# Editing a nanobody against a Ferruginibacter DUF4142 protein

Our target is a DUF4142 domain-containing protein from Ferruginibacter sp.

Target sequence: MLTNATEINLEEIKLGKLAQQKGKLTVVKKLAEMMEDDYSKSMISLTALAREKSITIPNSLNHASEADYKELNNVPVSNFDLKYCDMMVNGHKVAIAMFEKDSTELNNPDIKQWAIATLPTLRKHLAHSILARAACEKIK

Starting nanobody, numbered sequentially along the chain: QVQLVESGGGLVQVGGSLRLSCVVSGSIGINYHIGWYRQAPGKRREMVADIRRRSGINYAGSVKGRFTISRDNAKKTSYLQMNNVKPEDTGVYYCRLTSNGDYWGQGTQVTVSS

All structures and binding effects here are computed estimates, and it would take experiments to confirm them.

## I30V

Variant I30V is predicted to bind about as well as our baseline, the starting nanobody. In CDR1, Ile30 rests against target Asn4, Ile8, Val94 and Met98, and its backbone hydrogen-bonds to Asn4. The shorter valine keeps only the packing with Asn4 and Met98, so filling this mostly nonpolar patch seems optional. We keep isoleucine.

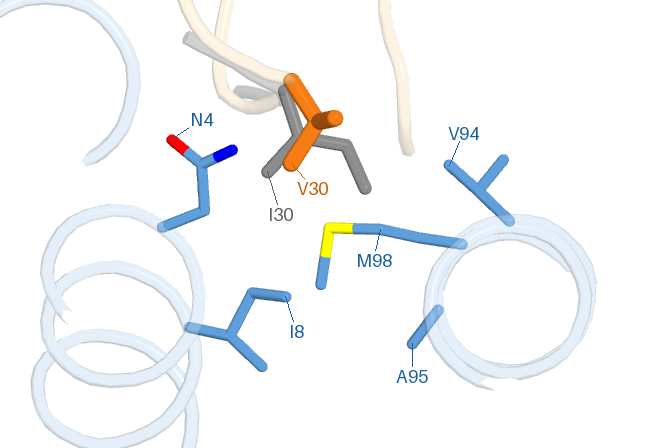
I30V near target Asn4, Ile8, Val94 and Met98, with the old side chain gray, the new one orange and target residues blue. The close-ups each come from a single predicted structure, whose polar contacts are dashed; a bond that most other predictions lack is treated as absent in the text.

## S55P

The computed effect of S55P on binding is strongly unfavorable. Ser55, in CDR2, hydrogen-bonds to target Glu71 and Lys83, whereas the proline variant cannot be placed reliably. Proline removes the hydroxyl and restricts the backbone, and either could be responsible. Serine stays.

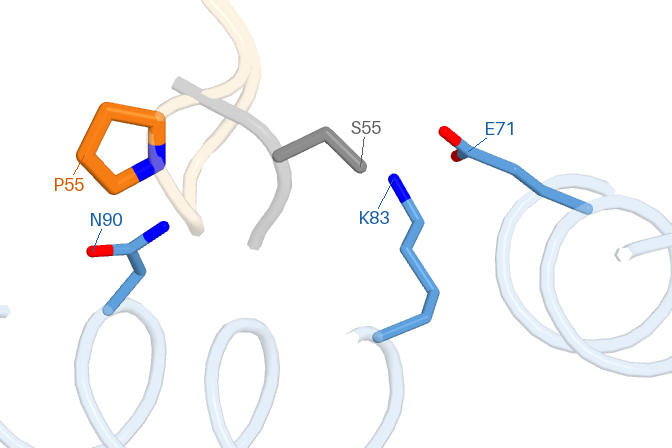
S55P, with the variant laid onto the earlier design's pose, near target Glu71, Lys83 and Asn90.

## R54G

What R54G does, in the prediction, is leave binding about where it was. Yet look at what CDR2's Arg54 gives up: salt bridges to target Glu11 and Glu12, a hydrogen bond to the Met87 backbone, and packing against Glu11, Leu15, Asp68, Met87 and Gly91. Only its backbone bond to Asn90 survives. Neighboring binder Arg53 picks up a salt bridge to Glu12, which may compensate. The baseline stands.

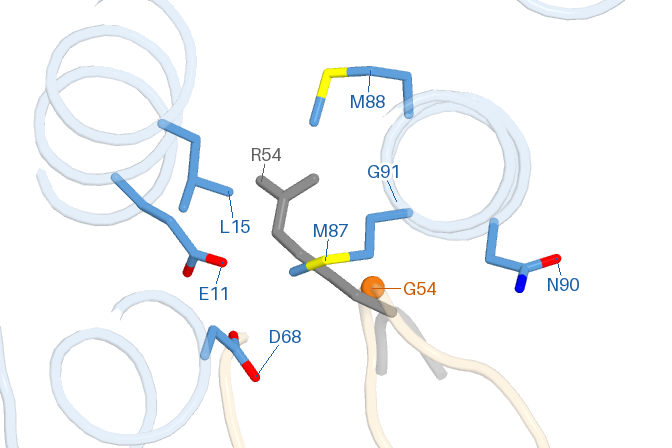
R54G among target Glu11, Leu15, Asp68, Met87, Asn90 and Gly91.

## H33K

H33K is a large predicted loss for binding. CDR1's His33 sits against target Ala64 and hydrogen-bonds to Asp68. With lysine, no dependable binding arrangement emerges. A positive charge sounds attractive near aspartate, but a flexible chain may be a poor substitute for the compact ring. We keep histidine.

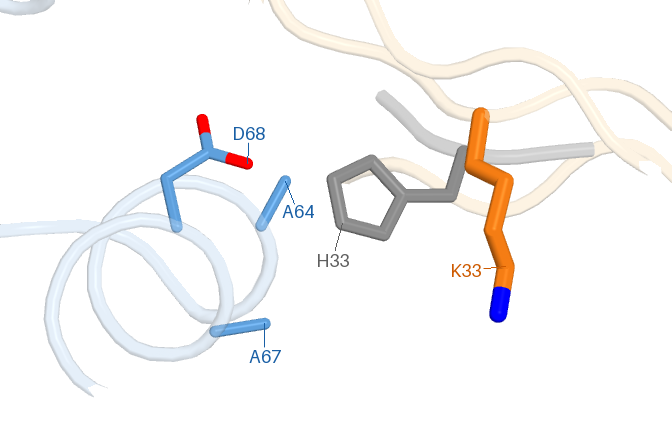
H33K beside target Ala64, Ala67 and Asp68.

## R52E

The R52E variant is expected to bind far less tightly than the baseline. Arg52, in CDR2, forms a salt bridge with target Glu71, and after the swap the nanobody's placement is uncertain. The likely cause is that we have turned attraction into repulsion, so arginine remains.

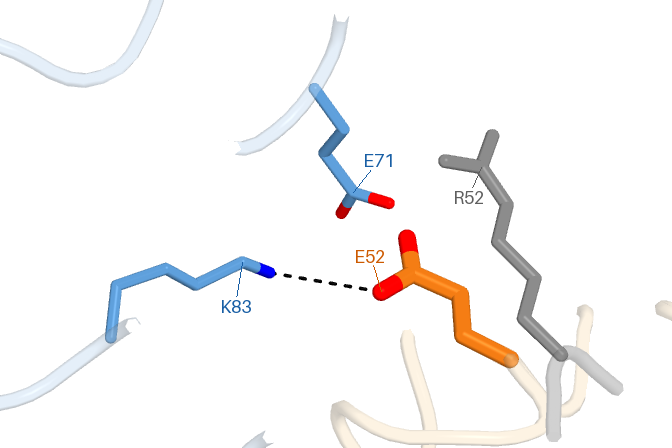
R52E near target Glu71 and Lys83.

## G56I

Think of G56I as a major downgrade to predicted binding. Gly56 of CDR2 only grazes target Asn90, and the isoleucine variant yields no trustworthy complex. That faint contact explains little. Perhaps the loop needs glycine's backbone freedom, or has no room for a branched side chain. Glycine stays.

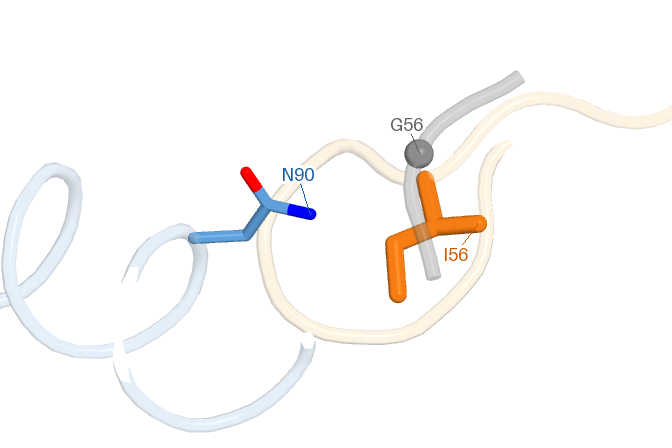
G56I next to target Asn90.

## G101S

Variant G101S behaves as an improved binder in the model. This CDR3 position just brushes target His63, both before and after. Elsewhere, binder Arg54 gains a salt bridge to target Asp68, while binder Ile30 loses contact with Asn4. Serine may steady the loop, but the local contacts don't explain the gain. G101S enters the baseline.

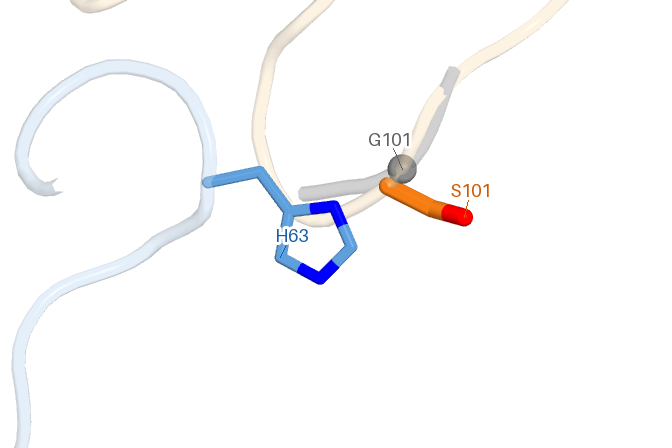
G101S next to target His63.

## S99G

For S99G, the predicted effect on binding is unfavorable. CDR3's Ser99 makes backbone-to-backbone hydrogen bonds with target His63 and Ala64, and glycine preserves them. The cost may come from flexibility, since a looser loop gives up more freedom when it binds. We retain serine.

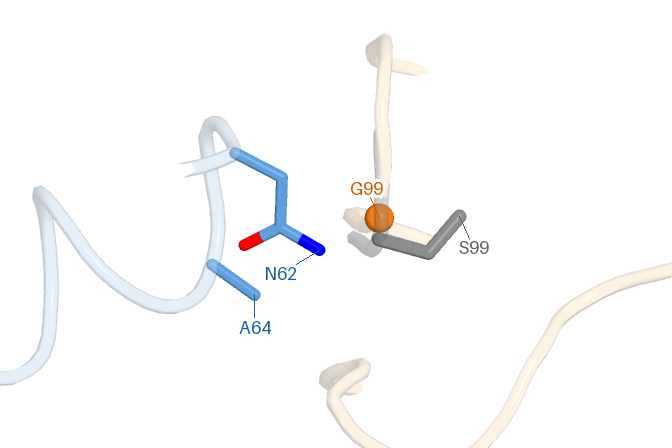
S99G near target Asn62 and Ala64.

## R53I

What R53I does, basically, is boost predicted binding by a wide margin. In this baseline, CDR2's Arg53 forms a salt bridge with target Glu11, hydrogen-bonds to the Gly91 backbone and leans on Val94. Isoleucine keeps only the Val94 contact, a natural nonpolar match.

Now look at CDR1. Binder Asn31 trades a hydrogen bond with target Asn62 for bonds to Glu11 and Asp68, and binder His33 settles against Ala67. Replacing the long, charged side chain may let that loop seat better. We carry R53I forward.

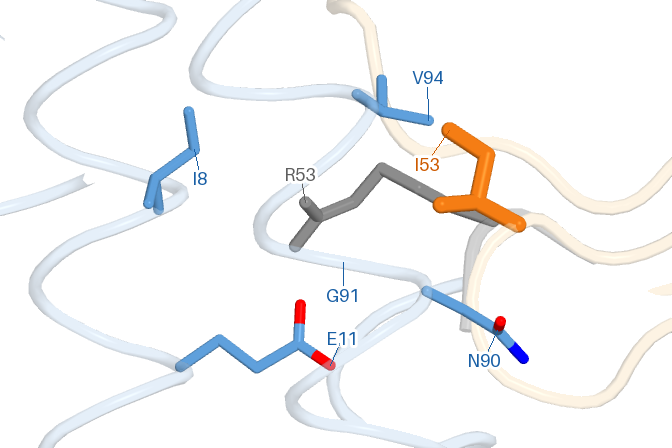
R53I among target Ile8, Glu11, Asn90, Gly91 and Val94.

## I30S

I30S is computed to be roughly binding-neutral. Serine gives up Ile30's packing with target Val94 and its backbone bond to Asn4, but still touches Met98. As with valine, a smaller residue seems tolerable here. The baseline keeps isoleucine.

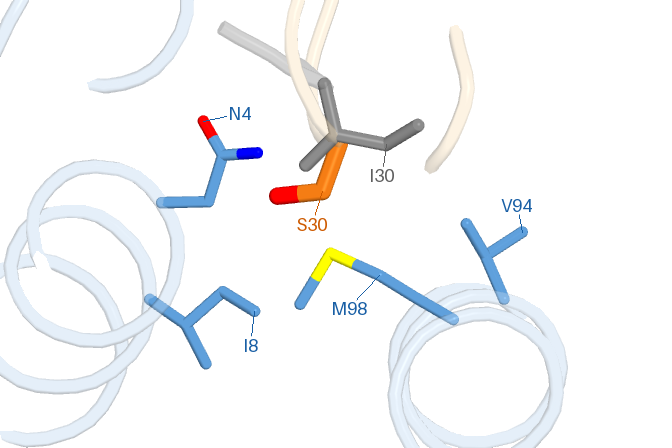
I30S near target Asn4, Ile8, Val94 and Met98.

## I53H

The I53H variant is predicted to bind less tightly than the baseline. Histidine still meets target Val94, but binder Asn31 loses its bond to Asp68, and binder His33 its contact with Ala67. Those arrived with isoleucine, which suggests that a compact aliphatic group suits this spot better than either histidine or arginine. Ile53 stays.

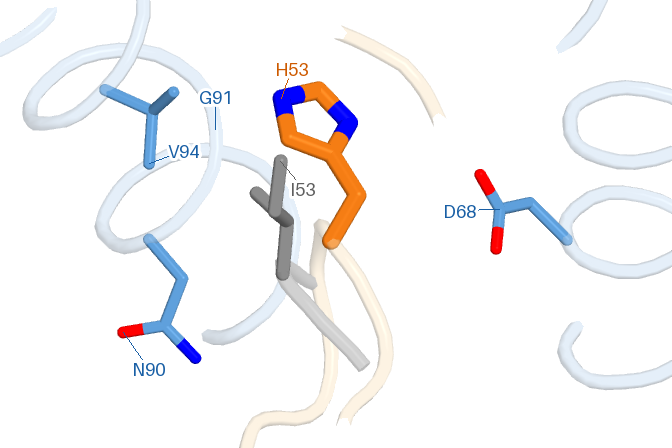
I53H near target Asp68, Asn90, Gly91 and Val94.

## S55G

Think of S55G as a downgrade to modelled binding. Serine's hydrogen bond to target Glu71 disappears, and glycine makes only glancing contact with Asn90. Binder Arg52 gains a bond to the target's Ala67 backbone, apparently too little to replace the hydroxyl. We stay with serine.

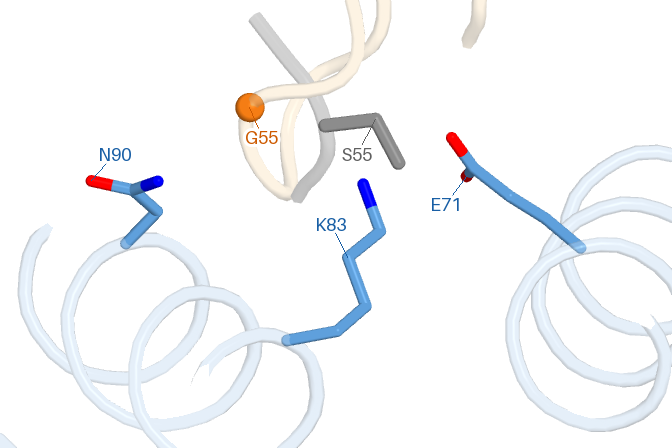
S55G near target Glu71, Lys83 and Asn90.

## R54I

Variant R54I behaves as a weaker binder in the prediction. Isoleucine keeps the packing with target Met87 and Gly91 and the backbone bond to Asn90, but loses the salt bridges to Glu11, Glu12 and Asp68.

Why, then, was glycine tolerated? That baseline still had Arg53 to reach these acidic residues, and this one has Ile53. The loop may need a positive charge at one of these positions, though isoleucine's branched shape could also matter. Arg54 remains.

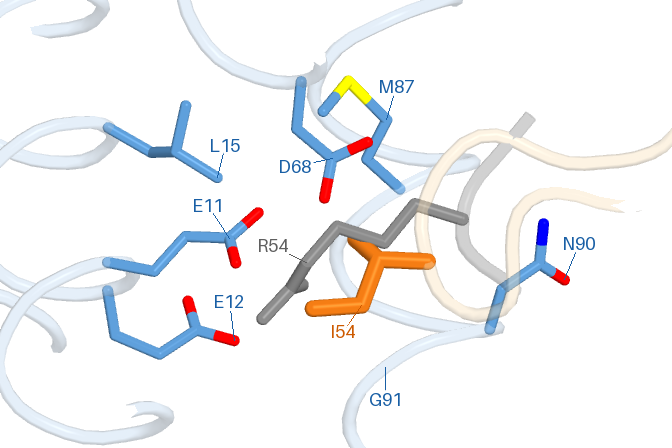
R54I among target Glu11, Glu12, Leu15, Asp68, Met87 and Gly91.

## T98I

The computed effect of T98I is favorable for binding. In the current baseline, CDR3's Thr98 has no consistent contact with the target, while isoleucine lies against target His63. Its larger nonpolar surface plausibly covers the ring better. T98I joins the baseline.

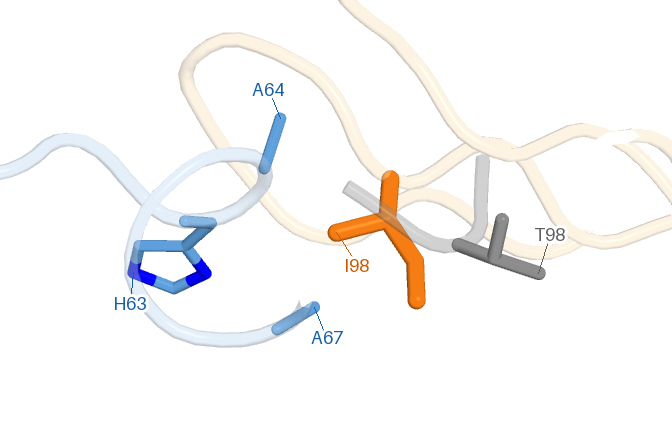
T98I near target His63, Ala64 and Ala67, with the old binder laid onto the new pose.

## S55A

What S55A does is reduce predicted binding. Alanine makes a backbone hydrogen bond to target Lys83 but loses serine's bond to Glu71, and binder Arg54 gives up its Leu15 contact and its bond to the Met87 backbone. Proline, glycine and alanine all lack the hydroxyl, which points to it as the useful feature. We keep serine.

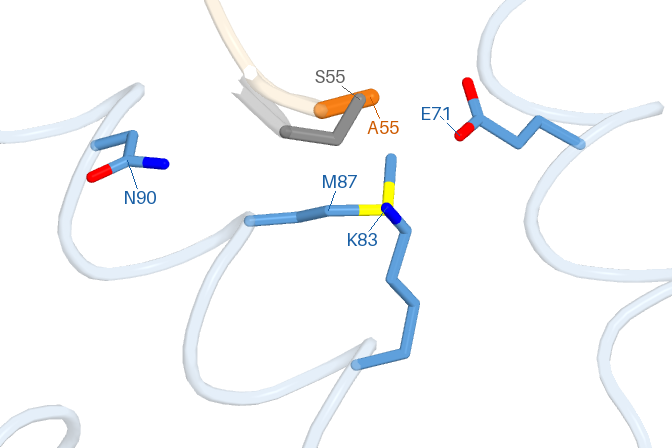
S55A near target Glu71, Lys83, Met87 and Asn90.

## G101S, R53I and T98I together

The best design carries these three edits. It is predicted to bind far better than the starting nanobody, with a confidently modelled interface.

Final sequence: QVQLVESGGGLVQVGGSLRLSCVVSGSIGINYHIGWYRQAPGKRREMVADIRIRSGINYAGSVKGRFTISRDNAKKTSYLQMNNVKPEDTGVYYCRLISNSDYWGQGTQVTVSS

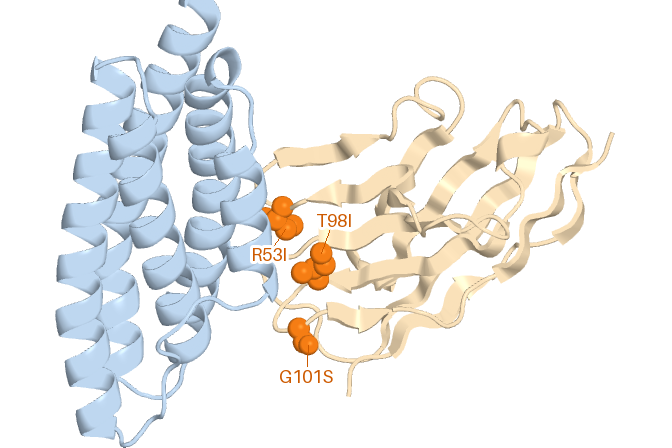
The whole final complex, with the target pale blue, the binder pale orange and side chains that differ from the start as orange spheres.

So what does this target want? Along its acidic helical surface, the predictions favor positive and hydrogen-bonding partners. Binder Arg52 and Ser55 meet target Glu71, while binder Asn31 meets Glu11 and Asp68, and His33 meets Asp68. Binder Arg54 bridges Glu11, Glu12 and Asp68, and appears to matter more once Arg53 is gone.

They also favor isoleucine at binder position 53, against target Val94, and at 98, against target His63. In CDR3, serine is preferred to glycine at both 99 and 101, with Ser99 pairing its backbone with target His63 and Ala64. Binder position 30 tolerates smaller residues.

In the binder, the predictions argue against a negative charge at 52, lysine at 33, arginine or histidine at 53, isoleucine at 54 or 56, and removing the hydroxyl at 55.